Side-chain preferences of a minibinder against a HicB family antitoxin

An isoleucine in a β-strand marks this site on the HicB family antitoxin, part of a type II toxin-antitoxin system from Bacillota. It offers a binder both a backbone to pair with and a hydrophobic side chain to cover. All structures and binding outcomes described here are computational estimates, and none has been measured.

Target sequence: MVKERYIYPAIFDYADDGISVEFPDLPGCITCGDTEEEALHMAKEALALHLYGMEQEGMAIPEPSKISQIKAEPNQAIVLIEVWMPPFRDRMEEKAVKKTLTIPKWLNDMAEERKVNFSQVLQAALKEYLGLEGRHRQ

Starting binder, 68 residues: MDFKDFEVISMKEYESDDGRKLLRMRVQLKGTKLVADFIMQLEAPSMERSAKRLYRFARRKLRKAERR

Folding the sequences together gives this model.
């Protein structure tokens, strides 16, 4: 059965040059970041990607360990990572959805004259509105 | 970047939900069946540093698992 939501403990391993992340229940699922915010973001991406790969290969997905059963070394923190899979799967599978929209005729006519790609413009605008543009870090 | 203990099996670029370009590099510890996925930001200024960090971390973890 394919679950929509997964929660797994991660070990954040702190060093002078950043944070390494691994998942005790998912050997080989490894990532890192320079800050806690970056490491958390990368942990979510790595978890989703690893689980997606296991699903695609038909592999059994291990049950998550309980945080209480994981021993952290002095330089480590145990962090629960939650991922919501449906949007991730859609992104990996490049699914598209049709939207029917109404815009003022004068605006439509100007855009068509310039051969605007409405879908591309709408997607860029939505990404910017939602904070999903790749302009963090320039 | 020299990953002398690992063989690169595959690489896949993808985009995160916030638009960051990411790289998954699947590696195998030479002489074993142990694999790891290195997941890093592709265009970040620290890409080389991240790769070195992941290499050292994974080498330690996979070498420990091999000895079991």
């Amino acid at each position: 059965m394919v679950k929509e939501r997964y929660i797994y403990p991660a070990i954040f391993d702190y060093a002078d040059d950043g944070i390494s992340v691994e998942f005790p229940d998912l050997p080989g699922c490894i990532t890192c970041g320079d800050t806690e915010e970056e490491a958390l973001h990368m942990a979510k991406e790595a978890l989703a990607l690893h689980l997606y790969g296991m699903e695609q290969e038909g592999m059994a997905i291990p049950e998550p360990s309980k945080i209480s059963q994981i021993k952290a070394e002095p330089n480590q923190a145990i962090v629960l990572i939650e991922v919501w899979m449906p949007p991730f799967r859609d992104r990996m599978e490049e699914k598209a959805v049709k939207k029917t929209l109404t815009i003022p005729k004068w605006l439509n006519d100007m855009a068509e004259e310039r051969k605007v790609n409405f879908s591309q413009v709408l997607q860029a605008a939505l990404k910017e509105y939602l904070g999903l543009e790749g302009r963090h870090r320039q | 970047m020299d990953f002398k203990d690992f063989e690169v099996i595959s690489m896949k670029e993808y985009e995160s939900d916030d638009g960051r370009k990411l790289l998954r590099m699947r590696v195998q510890l030479k002489g074993t069946k142990l694999v790891a996925d290195f997941i890093m930001q592709l265009e970040a200024p620290s890409m080389e540093r991240s790769a070195k960090r992941l290499y050292r971390f994974a080498r330690r973890k996979l070498r420990k698992a091999e000895r079991r």

In the starting model, the binder's third strand pairs with that isoleucine, target I30. Its first two strands lie against the target helix bearing M42, E45 and L49, while its own helix covers target I30 to C32 and reaches nearby acidic residues. Mutations always refer to the binder, and each variant is compared with the parent sequence, the best design up to that point.

1. V35M/R49M alters a third-strand valine that grazes target G28 and a helix arginine that forms a salt bridge with target D34. The variant is disfavored by the calculation and yields no reliable complex. Methionine cannot keep the salt bridge, a plausible cost, although the two mutations cannot be separated.

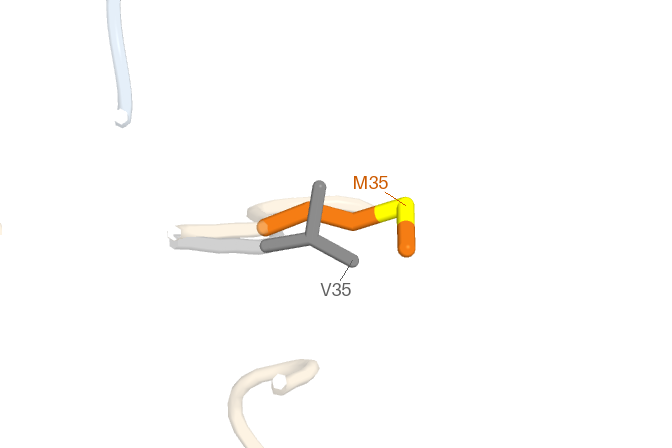
V35M has no target residue near enough to be drawn; close-ups show the old side chain in gray, the new one in orange and target residues in blue. Dashes in these pictures mark polar contacts in a single prediction; the text counts only contacts that most of the models share.

2. V35I/S50F changes the same valine and a helix serine in marginal contact with target C32. It underperforms in silico, and its placement on the target is uncertain. A phenyl ring may be too large for the space the serine occupies.

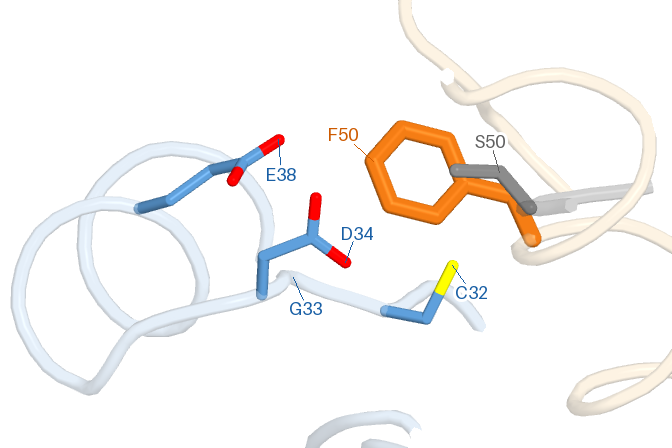
S50F is shown with target C32, G33, D34 and E38.

3. M40V/R49W replaces a third-strand methionine that brushes target M42, along with the arginine paired with target D34. The calculation disfavors the pair and finds no dependable binding mode. Both substitutions of R49 so far remove a positive charge facing an acid, which suggests that the charge matters, though neither is tested alone.

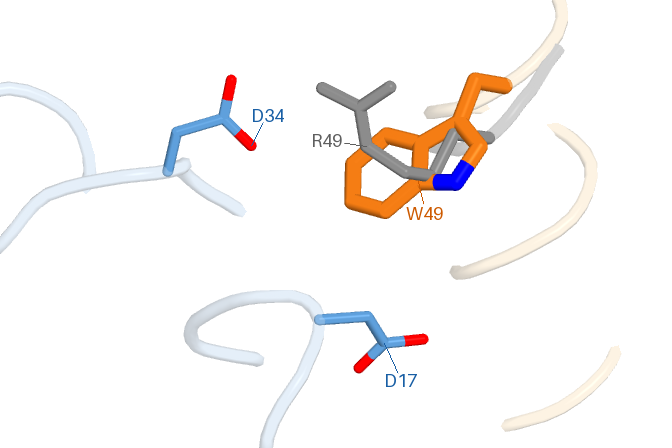
R49W is shown with target D17 and D34.

4. I39V shortens a third-strand residue that hydrogen-bonds through its backbone to target I30 and T31 and packs against target A46 and L49. The variant performs on a par with the parent sequence and is not retained. Valine loses L49 but keeps the other contacts, probably because it is also β-branched and well suited to a strand.

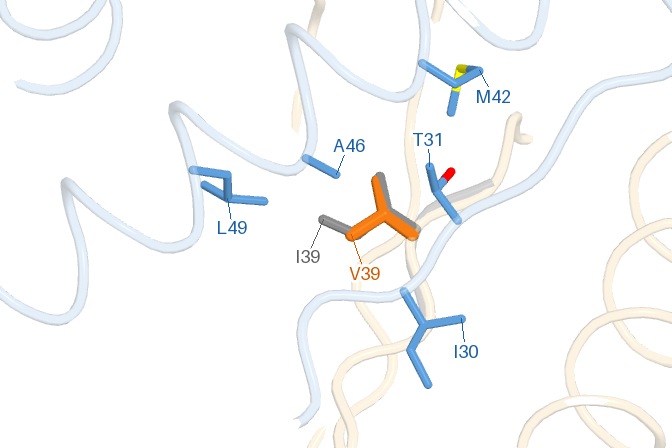
I39V is shown with target I30, T31, M42, A46 and L49.

5. L22Y/S50N changes a second-strand leucine resting on target M42 and E45, together with the serine near target C32. This combination underperforms in silico, with no credible docked structure. Tyrosine may crowd the target helix, but S50 has now been enlarged in two disfavored variants and could equally be responsible.

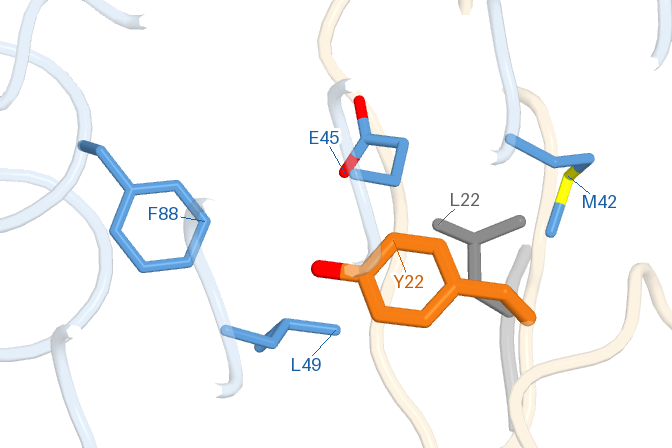
L22Y is shown with target M42, E45, L49 and F88.

6. D18N/R20Q involves a loop aspartate that skims target H41 and G131 to E133, and a second-strand arginine lying against H41. The calculation is indifferent, so the parent sequence stays. N18 makes a main-chain hydrogen bond with target G134, and Q20 hydrogen-bonds to H41. These peripheral bonds may simply replace interactions of similar worth.

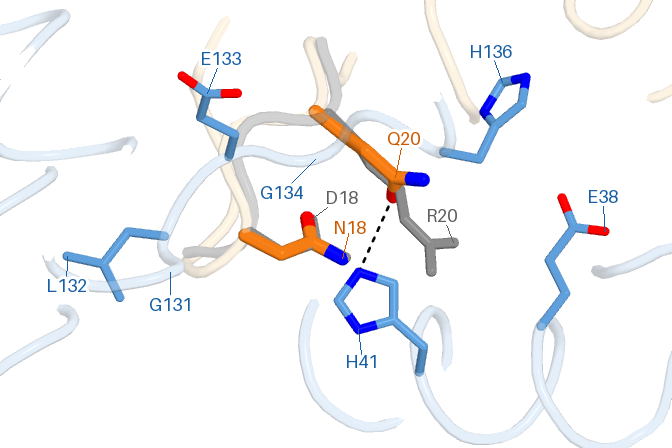
D18N and R20Q are shown with target E38, H41, G131 to G134 and H136.

7. R20F/D37E mutates the arginine on target H41 and a third-strand aspartate whose backbone pairs with target G28 and I30. The variant is disfavored by the calculation, which cannot place it with confidence. Since glutamine appears acceptable at binder position 20, the site may prefer a flexible polar group to a ring, but the longer acid at 37 is also a candidate.

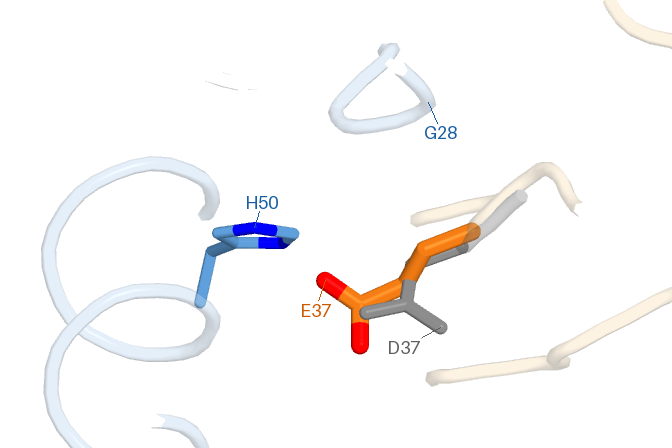
D37E is shown with target G28 and H50.

8. D18H/A58D changes the loop aspartate near target H41 and a helix alanine just in reach of target I30. In silico it underperforms, leaving no trustworthy interface to inspect. A carboxylate beside the hydrophobic I30 would be costly to bury, and aspartate is a poor helix former, so A58D is a reasonable suspect.

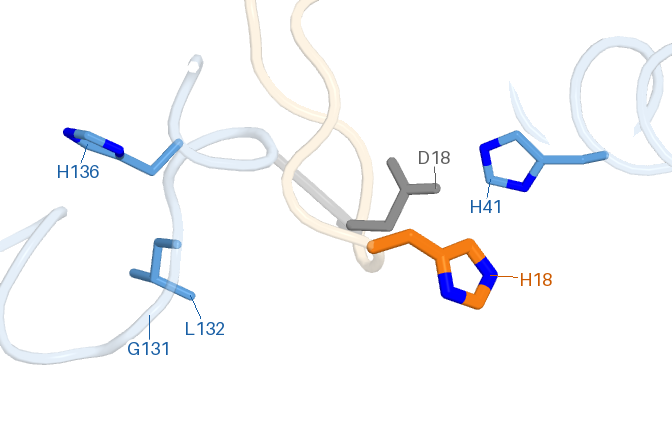
D18H is shown with target H41, G131, L132 and H136.

9. D18E/L22T lengthens that loop aspartate and replaces the leucine on target M42 and E45. The calculation disfavors it, and the binder finds no well-defined position. Threonine would cover less of M42. With the earlier tyrosine, this hints that leucine's size and shape suit the spot, although each variant carries a second mutation.

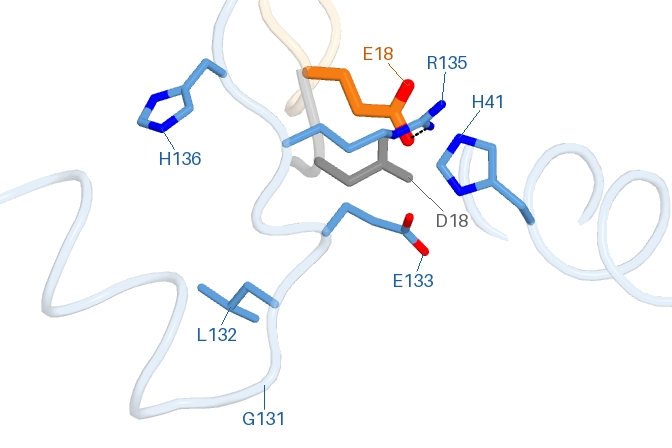
D18E is shown with target H41, G131, L132, E133, R135 and H136.

10. M11E/K12F alters neighbors in the first strand: M11 has no consistent target contact, and K12 only grazes target M92. The variant outperforms in silico and becomes the parent sequence. F12 packs against target L49 and M92, and binder Y14 now also reaches M92, while binder I39 loses L49. E11 makes no consistent contact either, so the ring's coverage of a hydrophobic patch is the likelier explanation, though it is not isolated.

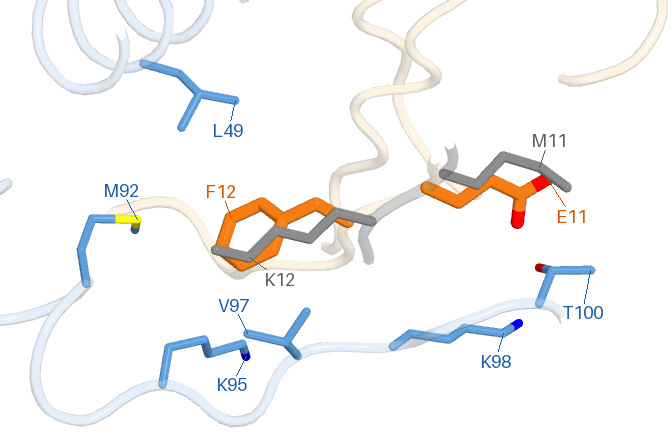
M11E and K12F are shown with target L49, M92, K95, V97, K98 and T100.

11. D37L replaces the aspartate whose backbone pairs with target G28 and I30 and which, in the current model, also hydrogen-bonds to target H50. This single mutation is strongly disfavored by the calculation, and no convincing complex remains. Leucine has the same backbone groups, so the side chain must matter. A polar group is probably needed beside H50 and the strand edge.

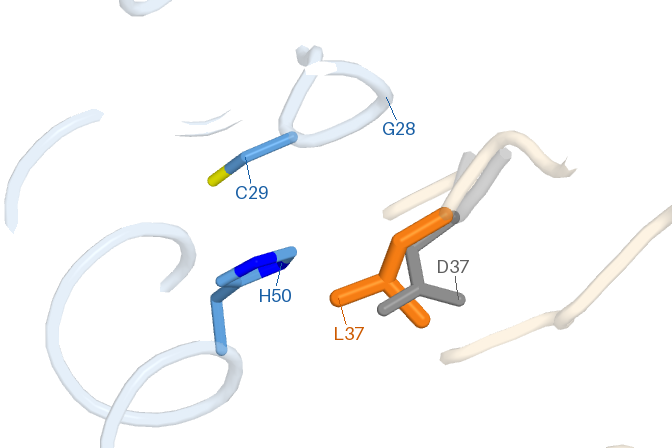
D37L is shown with target G28, C29 and H50.

12. A36Y enlarges a third-strand alanine that sits against target G28. The calculation favors it, and it is carried forward. Y36 covers both G28 and I30, plausibly because glycine, lacking a side chain, leaves room for a ring. Elsewhere, binder F38 gains contact with I30 and binder K64 forms a salt bridge with target E73, while the bridge from binder R26 to target E57 is lost.

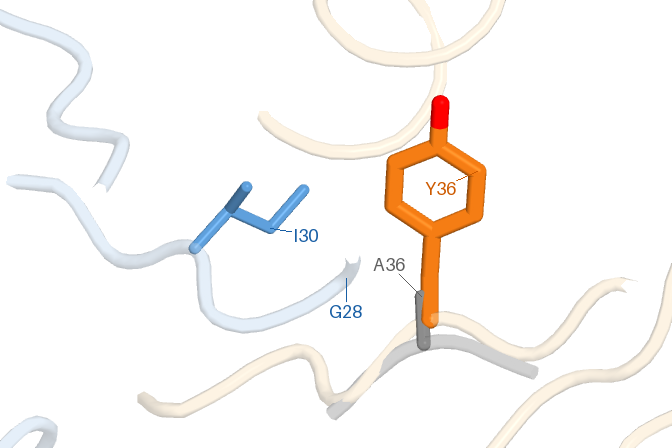
A36Y is shown with target G28 and I30.

13. Y14F/D17E changes a first-strand tyrosine on target L49 and M92 and a loop aspartate close to the like charge of target E45. The pair outperforms in silico and joins the parent sequence. F14 keeps both contacts and adds target F88, and E17 gains a backbone hydrogen bond to E45, though the like charges remain close. Losing the hydroxyl may let the ring settle into the hydrophobic patch, but either mutation could contribute.

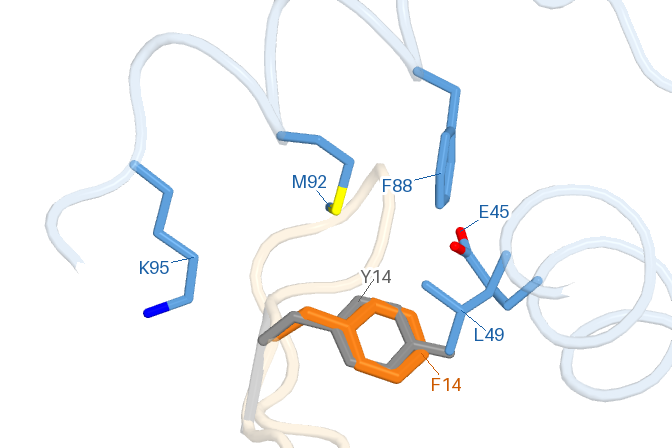
Y14F is shown with target E45, L49, F88, M92 and K95.

14. V35I/D37E revisits the valine at the margin of target G28 and the aspartate paired with target G28 and I30. The calculation finds no clear difference, and neither mutation is kept. I35 remains marginal, while E37 preserves the pairing and hydrogen-bonds to target H50, consistent with a polar requirement. Their tolerance here points toward S50F and R20F as the earlier liabilities, although the parent sequence has since changed.

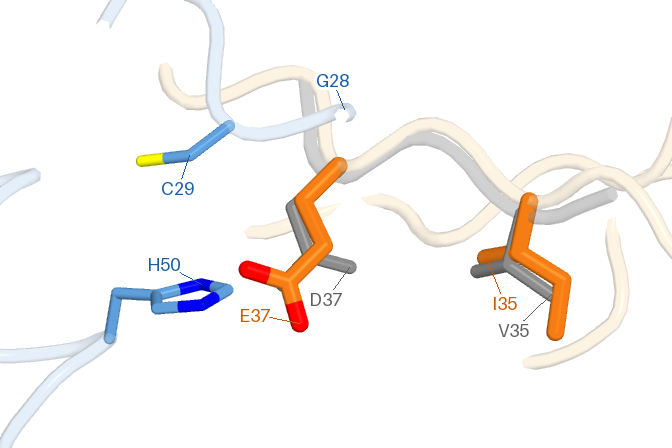
V35I and D37E are shown with target G28, C29 and H50.

15. E17Q/Q41M alters the loop glutamate beside target E45 and a third-strand glutamine lying on target M42. The variant is level with the parent sequence in silico and is set aside. Q17 keeps the backbone hydrogen bond without the like charge, and M41 packs on target E38 as well as M42. Both changes look helpful, so the contacts do not explain the absence of a gain.

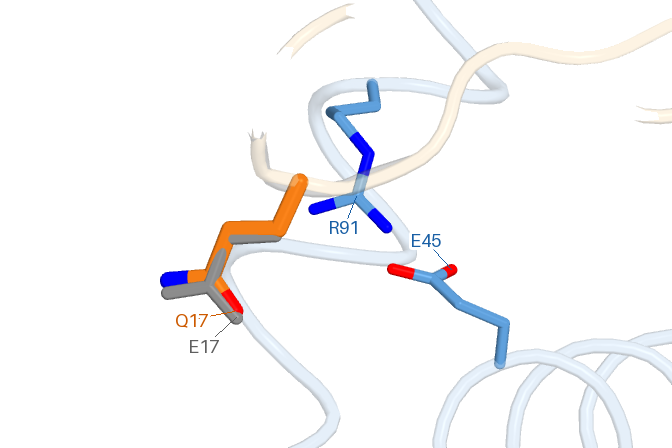
E17Q is shown with target E45 and R91.

16. E13Q/R49K changes a first-strand glutamate in slight contact with target K95 and the arginine bridging to target D34. It is neither favored nor disfavored, and the parent sequence stands. Q13 stays peripheral and K49 maintains the salt bridge. Set against methionine and tryptophan, lysine suggests that positive charge is what binder position 49 needs.

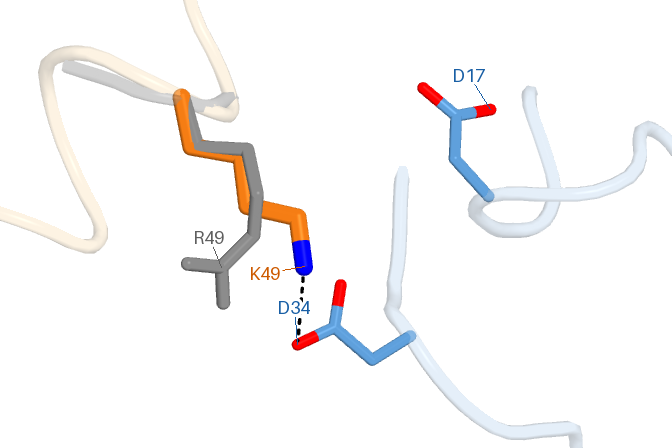
R49K is shown with target D17 and D34.

17. R24A/M40F replaces a second-strand arginine that packs on target L49 and the methionine at the fringe of target T31 and M42. The variant underperforms in silico by a wide margin. A24 scarcely reaches L49 and F40 only brushes M42, while binder Q41 and K61 lose their packing on target M42 and E22, respectively. New polar links from binder S16, R20 and R26 to target H41, E37 and E57, in that order, do not compensate. Uncovering L49 may be costly, or the added ring may shift the binder.

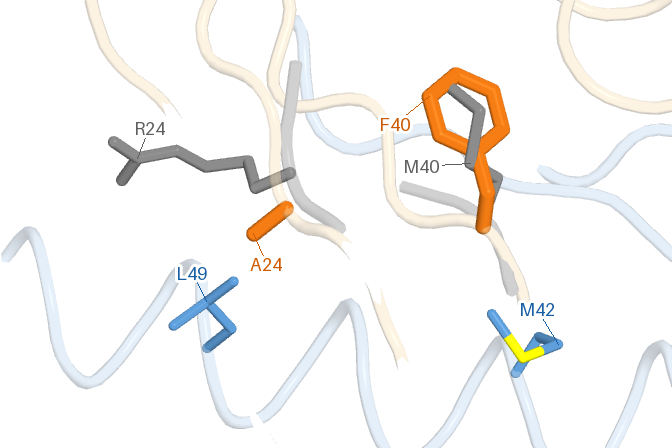
R24A and M40F are shown with target M42 and L49.

18. D37N/Q41I mutates the aspartate paired with target G28 and I30 and the glutamine on target M42. The calculation rates it about equal to the parent sequence, which is retained. N37 keeps the backbone pairing and I41 adds packing on target E38, while binder R20 loses contact with target H41. Since aspartate, glutamate and asparagine all serve at 37 and leucine does not, polarity seems more important than charge.

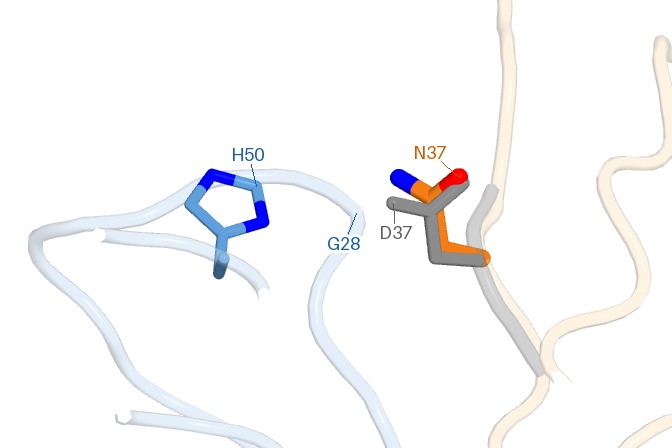
D37N is shown with target G28 and H50.

19. I39V is applied to the present parent sequence, in which I39 hydrogen-bonds through its backbone to target I30 and T31 and packs on target A46. The result is again neutral in silico, and isoleucine stays. Valine reproduces all of these contacts, so the extra carbon appears to add little.

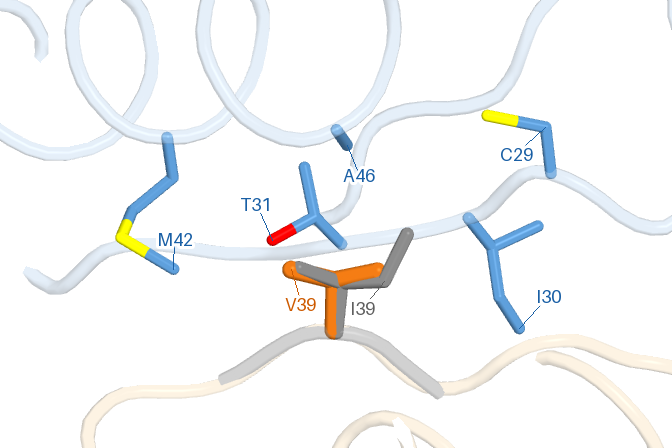
I39V is shown with target C29, I30, T31, M42 and A46.

The best design carries M11E/K12F/Y14F/D17E/A36Y. It is strongly favored over the starting binder by the calculation, and its interface is predicted with confidence.

Final binder: MDFKDFEVISEFEFESEDGRKLLRMRVQLKGTKLVYDFIMQLEAPSMERSAKRLYRFARRKLRKAERR

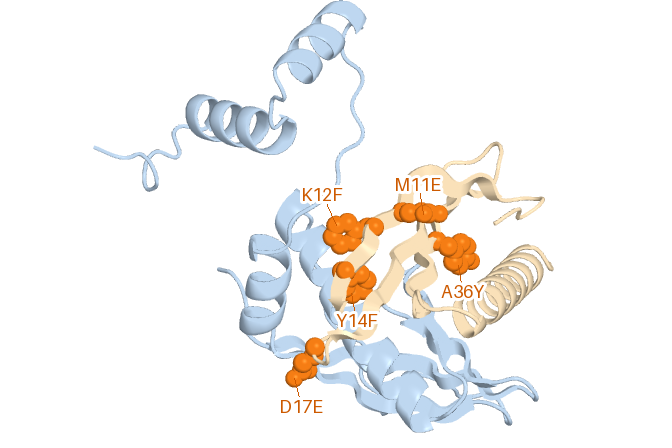
The final complex is shown with the target in pale blue, the binder in pale orange and the side chains that differ from the start as orange spheres.

For this target, the predictions favor a paired strand flanked by hydrophobic cover. Binder positions 37 and 39 supply the backbone hydrogen bonds, with a polar side chain at 37 and isoleucine or valine at 39. Tyrosine at 36 covers target G28 and I30, and phenylalanines at 12 and 14 together cover target L49, F88 and M92. Binder L22 and R24 appear worth keeping against the target helix, as does arginine or lysine at 49 opposite target D34. Binder L54 and F57 pack on target I30, and R53, R56, R60, K61 and K64 pair with target acids, but these positions are never varied.

The predictions argue most directly against leucine at binder position 37. On the weaker evidence of double mutations, they also discourage losing the charge at 49, shortening 24, placing rings at 20 or 40, enlarging 50, replacing the leucine at 22 and introducing an acid at 58. Extra peripheral hydrogen bonds bring no evident predicted benefit, whereas every favored variant extends aromatic contact with the target's hydrophobic surface.